Side-chain requirements of a minibinder for an Apilactobacillus methyltransferase domain

A surface that mixes aromatic and aliphatic side chains with exposed backbone and charged groups poses a chemical problem: a partner must cover the nonpolar parts while leaving the polar ones satisfied. The site considered here is such a surface, on the methylated-DNA-[protein]-cysteine S-methyltransferase DNA binding domain-containing protein of Apilactobacillus, and the partner is a 93-residue minibinder. All structures are predictions, and every effect on binding is computed from them rather than measured.

Target sequence: MEKLYWDQVEYQKQKIYFTCTRKGINFINNPNTGISNIYNFYPKLDAEFVFNRRETEEYKIQLREYIDGTRKHFEVPVDLSTSKLNEQIYQKINDIDYGDTMDIKEFCDTYDFKEVDVQDAVVTNPLILIIPTHRILNVDYSEGYRKVADFKNLLLDLERK

Starting binder sequence: MIIRVILDPSKTFSEIYRDIREELEDYLKSIDFFFDEDGNAIMKLVLDPSVSPSDIRFIINPSENGKYDFRVEIRRDDDSGNLIVILYARKRR

The predicted pose of the binder on its target:
């Protein structure tokens, strides 16, 4: 059983949990959702959740700076476990600059991905904000679509300032 | 039939979450948990409308080395008909 350090940030009254390991940040939750949502992204995770401000402080600072609009790029270690395909997709999503967007069909044509694979990578992104999947337009979201869509719009509005 | 849900204060909250999810698999519409900075926790269960409060019993095992003191609230949500269970876990000092 591994220790998973957690804290939260708040954006416009929406609580956002995040977690890190000693290797780096591994999860940023959807807003206003219980921290147990992490198990939808890491189904085999077996961890004890620990509050320790020393372990989470730098991630919290950078997340708050992004939320305030004073940070455009993150400079923190990332501990992401994902498929090679998702790694490739996220690498190209990371090339979309702060404040820019790309339609999912254009993204797929430009980088030679299947739309279904990009759709899946976006909706399963465990590190929202850091991997800027909100910059991909016209993604089809699931049951919680309105909440996710509203948050994406807040992030796009933030980045346009 | 009575579904017995054992709350073991010696387990981690993640272990309790998984145990509950398995025990209530057929009835559970959702289960989430939340923490505060003091280490207290809330787990919210939403159960299918077919479940009544008399179908479920929460049993708190005694433990000298347990991590939490538990309290359970059960209510019917009038709008959806779902049974809502709120488990409060107060971290022991």

The binder initially meets the target mainly through its first helix and second strand. On the helix, S14 hydrogen-bonds to target Y39 and the A47 backbone, Y17 rests on target S36 and Y39, and R18 pairs with target D46. On the strand, F33 and F35 cover target I35, F49 and their neighbours. Each step makes replacements in the baseline, meaning the best design so far.

The first step combines R21K and F33H, and predicted binding strength is far lower than for the baseline. Binder R21 has no stable target contact, whereas F33 lies against target I35, S36, Y39 and F49 and makes backbone hydrogen bonds to I35 and S36. The variant cannot be placed reliably. A polar imidazole may suit this largely nonpolar patch poorly, although the replacements are not separated.

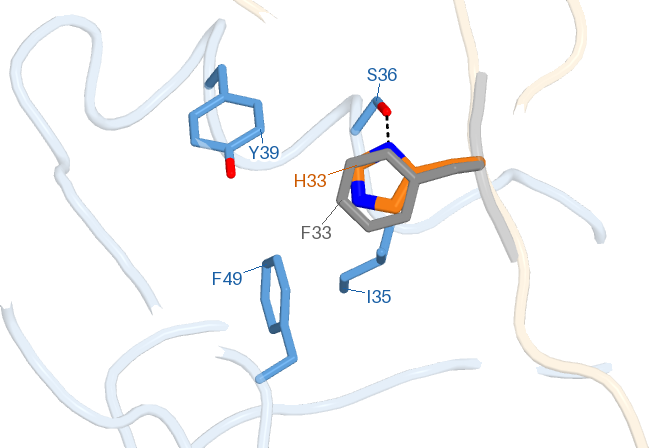
F33H beside target I35, S36, Y39 and F49, with the old side chain gray, the new one orange and target residues blue. Each close-up shows one of several predicted models, with close polar atoms joined by dashes; the text counts only contacts that most of the models share.

The variant carrying F33Y and F35R behaves in the model as a severely compromised binder. Binder F35 normally covers target W6, I35 and F49, and its backbone bonds to target Y17. Again no dependable pose emerges. Adding a hydroxyl and a charge to a nonpolar contact is plausibly costly, but their shares are unknown.

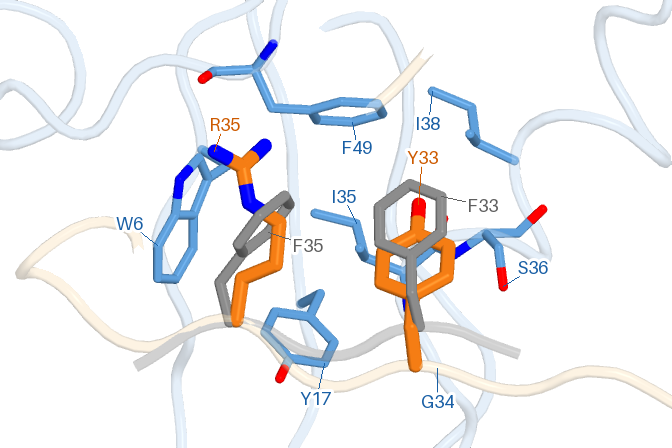
F33Y and F35R laid onto the earlier design's pose, with target W6, Y17, G34, I35, S36, I38 and F49.

Against the target, R18L makes for a better predicted binder and is carried forward. This helix position gives up its salt bridge to target D46 and settles against target Y39, while binder S14 exchanges its hydrogen bond to Y39 for contact with target F49. Covering an aromatic ring is apparently worth more here than an ion pair, with which water competes.

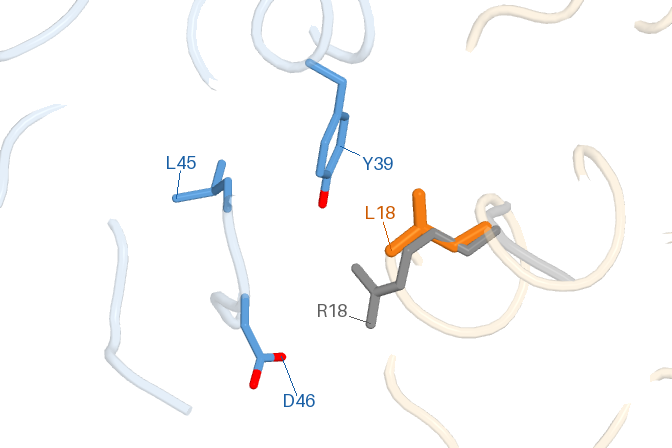
R18L with target Y39, L45 and D46.

With E15R, computed affinity improves, and this replacement also joins the baseline. The glutamate, on the same helix, lies against target M1; the arginine forms a salt bridge with target D46. The gain may come from that pairing, from removing a negative charge near an acidic loop, or from both.

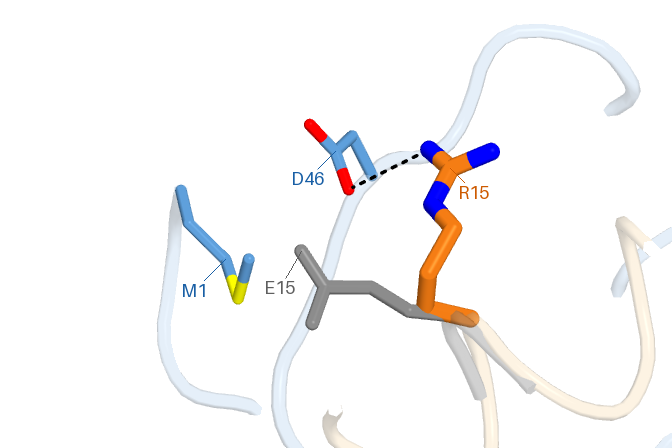
E15R with target M1 and D46.

The F33M replacement is predicted to be roughly neutral with respect to affinity and is not adopted at this step. Methionine loses the ring's contact with target Y39 but keeps target I35, S36 and F49, along with the backbone hydrogen bonds. A flexible nonpolar chain therefore seems an adequate substitute for the ring.

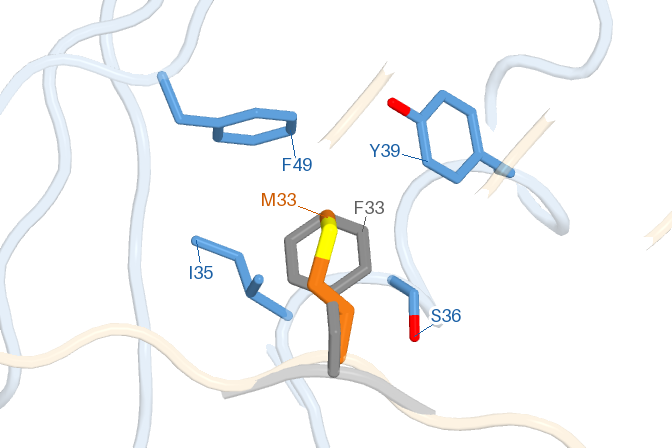
F33M with target I35, S36, Y39 and F49.

Modelled binding strength for F34Q is lower than for the baseline. On the strand, F34 lies over target G34, whereas glutamine touches target Y17 and I35 and hydrogen-bonds to the I35 backbone. Binder D32 and S14 also gain hydrogen bonds, but S14 leaves target F49, and binder F35 loses its contact with target I35 and its backbone bond to target Y17. The new polar contacts seem not to repay this disturbance.

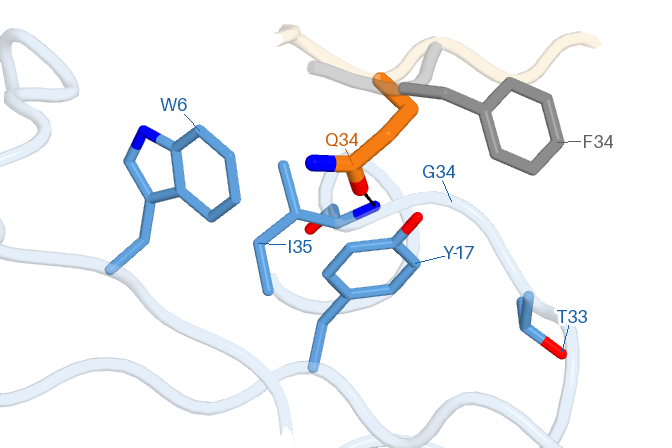
F34Q with target W6, Y17, T33, G34 and I35.

The variant with R21K and D36H behaves as a binder about equivalent to the baseline in prediction, and is set aside. Binder R21 only grazes target Y39 and lysine makes no lasting contact, while position 36 skims target W6 with either side chain. Both positions appear peripheral, which casts suspicion on F33H in the first step, although the baseline has since changed.

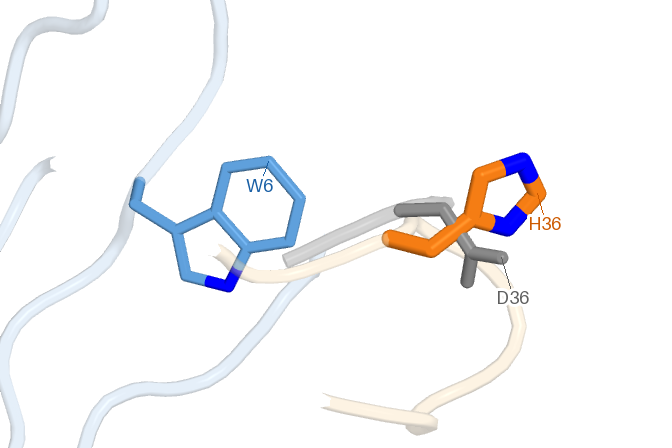
D36H with target W6.

L18V makes for a worse binder in the model. Both side chains contact target Y39, so the contacts alone do not explain the loss. Valine is shorter and less favourable in a helix, and may cover the ring less completely.

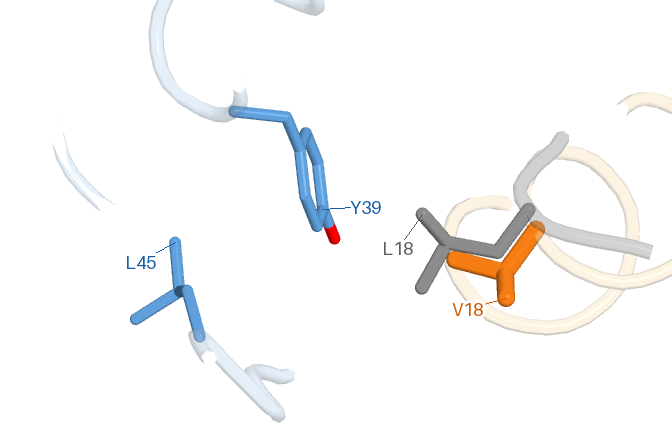
L18V with target Y39 and L45.

With R15N and D36N together, predicted affinity is approximately retained, and the baseline stands. N15 merely brushes target M1 and D46, abandoning the salt bridge, and N36 remains marginal to target W6. Unless D36N compensates, the earlier benefit of E15R may owe more to removing the glutamate than to forming an ion pair.

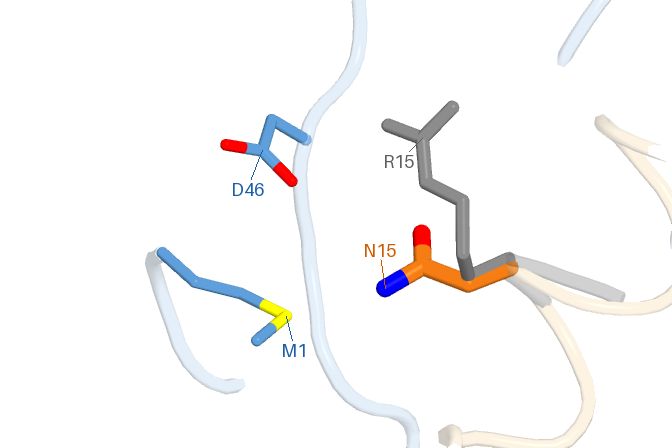
R15N with target M1 and D46.

The combination of F33M and F34V greatly reduces computed affinity. M33 preserves the contacts of the phenylalanine, but V34 touches target Y17 instead of G34, and binder D32 gains hydrogen bonds to target S36 and the G34 backbone. Since F33M alone is neutral on this baseline, F34V is the likely cause, alone or through the pairing. Both glutamine and valine vacate target G34, suggesting that a broad ring suits the flat surface a glycine offers.

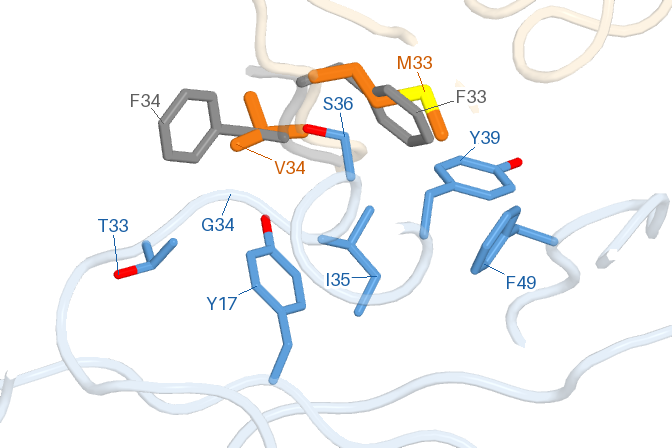
F33M and F34V with target Y17, T33, G34, I35, S36, Y39 and F49.

Predicted binding strength for T12N with F33M is higher than for the baseline, and both are carried forward. In the loop before the helix, T12 touches target M1 and E48, whereas N12 touches only E48. M33 makes the same contacts as when introduced alone. That earlier neutral result points to T12N, possibly in concert with methionine, but the contacts offer no clear reason for the gain.

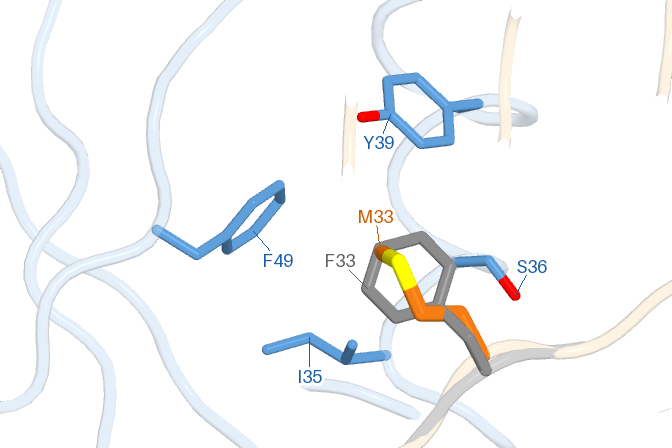
F33M with target I35, S36, Y39 and F49.

Variant F35V behaves in the model as a compromised binder. Valine keeps target W6, I35 and the backbone bond to target Y17, whose residue it now also lies against, but no longer reaches target F49. Binder M33 loses its packing on target I35 and N12 leaves target E48, while D32 and F34 gain contacts. The smaller side chain probably underfills the space among the target's aromatic rings.

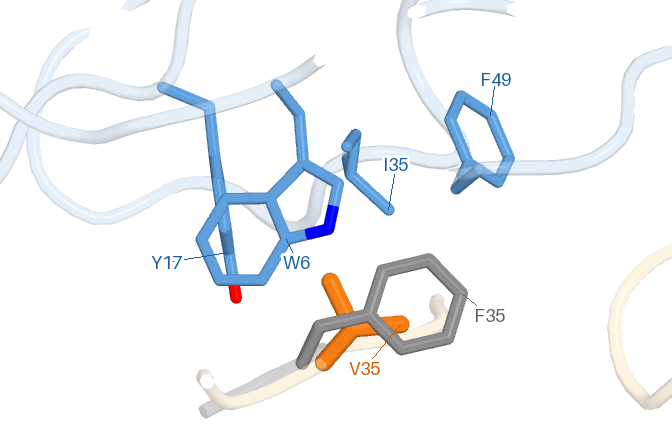
F35V with target W6, Y17, I35 and F49.

I31T makes for an essentially unchanged predicted binder and is not kept. Either strand residue only skims target S36. Binder D32 gains hydrogen bonds to target G34 and S36 as M33 loses target F49, with no evident net effect. Similar D32 bonds accompany weaker variants, so they are a poor guide to improvement.

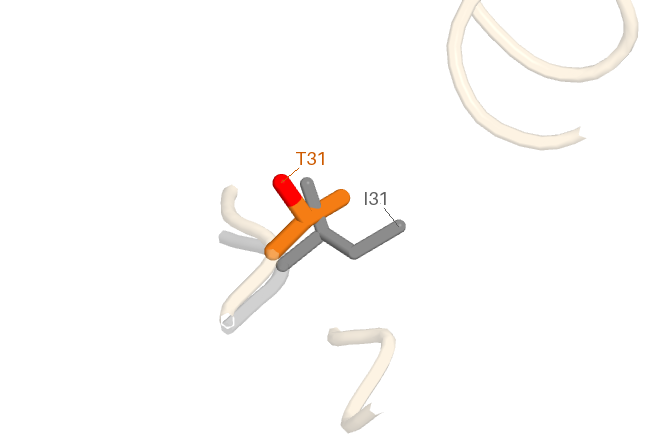
I31T, with no target residue near enough to be drawn.

With N12K and F35S, expected affinity is greatly diminished. K12 keeps target E48 and adds target M1 and a salt bridge to D46. S35 retains target W6 and makes backbone bonds to target Q8 and Y17, but gives up target I35 and F49. Binder I31 and D32 gain hydrogen bonds, while M33 loses its bond to target S36, and E37 loses target F51 and a salt bridge it has by now formed with R53. Lost nonpolar coverage would agree with F35V, though the lysine may contribute.

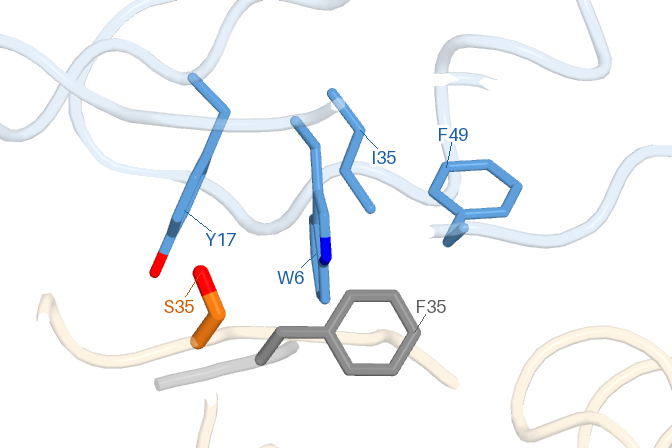
F35S with target W6, Y17, I35 and F49.

The pairing of D32L and F35W sharply reduces modelled affinity. Position 32 stays marginal to target S36, and tryptophan reproduces the phenylalanine's contacts with target W6, Y17, I35 and F49. The one contact lost is the salt bridge from binder E37 to target R53, which hardly explains so large a decline. The indole may be too bulky, or leucine may be unfavourable at 32; the step cannot distinguish them.

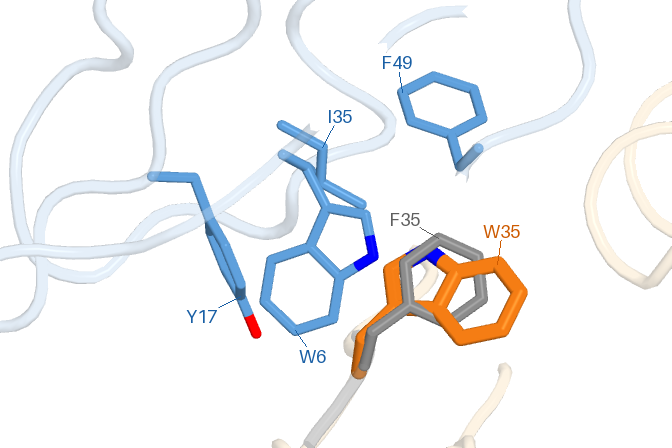
F35W with target W6, Y17, I35 and F49.

Computed binding strength for the reversion L18R is far lower than for the baseline. Arginine gives up packing on target Y39 and hydrogen-bonds to the target L45 backbone, without recovering its original salt bridge to D46, perhaps because binder R15 now supplies one. Binder S14 regains its bond to target Y39 and N12 touches target M1, apparently to little effect. The result reinforces the preference for leucine against this tyrosine.

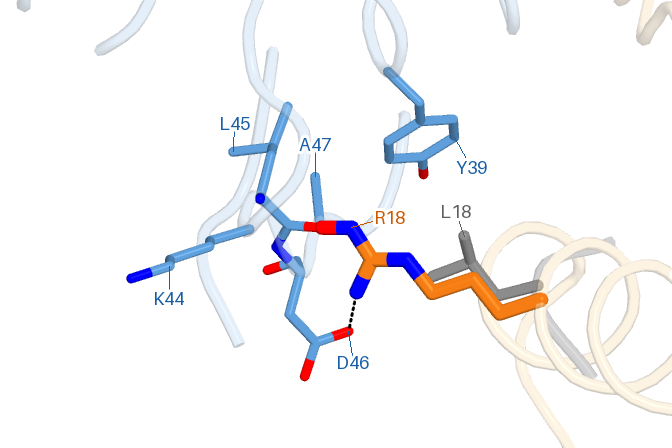
L18R with target Y39, K44, L45, D46 and A47.

The variant combining Y17N and E37V is predicted to behave as a severely compromised binder. In the baseline, binder Y17 covers target S36 and Y39, and loop residue E37 lies on target F51 and pairs with R53. No trustworthy pose is found for the variant. Removing the ring, the charge or both could be responsible.

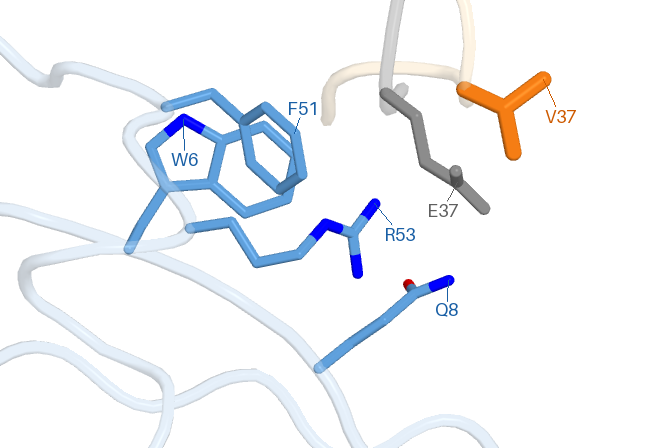
E37V laid onto the earlier design's pose, with target W6, Q8, F51 and R53.

The best design overall carries T12N, E15R, R18L and F33M. It is predicted to bind far better than the starting design, with a confidently modelled interface.

Final binder sequence: MIIRVILDPSKNFSRIYLDIREELEDYLKSIDMFFDEDGNAIMKLVLDPSVSPSDIRFIINPSENGKYDFRVEIRRDDDSGNLIVILYARKRR

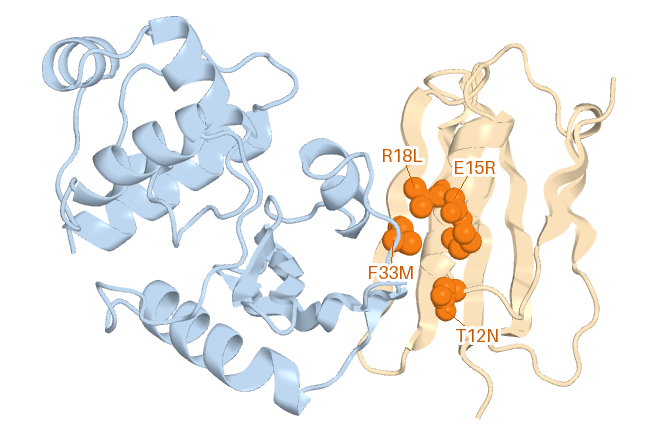
The whole final complex, with the target pale blue, the binder pale orange and side chains that differ from the start as orange spheres.

The predictions favor a binder that covers the target's nonpolar surface with closely fitted side chains. On the strand, this means phenylalanine at 35 against target W6, I35 and F49, methionine or phenylalanine at 33 with its backbone bonded to target I35 and S36, and phenylalanine at 34 over target G34. On the helix, it means leucine at 18 against target Y39, with S14 bonded to the target A47 backbone. Binder Y17 and E37 are best retained, although they are tested only together.

Near the target's acidic loop, the models favor asparagine at 12, seen only alongside M33, and arginine or perhaps a neutral amide at 15 in place of glutamate. Binder positions 21, 31 and 36 appear tolerant of the replacements tried. The changes to avoid are smaller or polar side chains at 34 and 35, arginine or valine at 18 and, less certainly, polar rings at 33 or tryptophan at 35. Added hydrogen bonds are not predicted to make up for disturbed nonpolar packing at this site.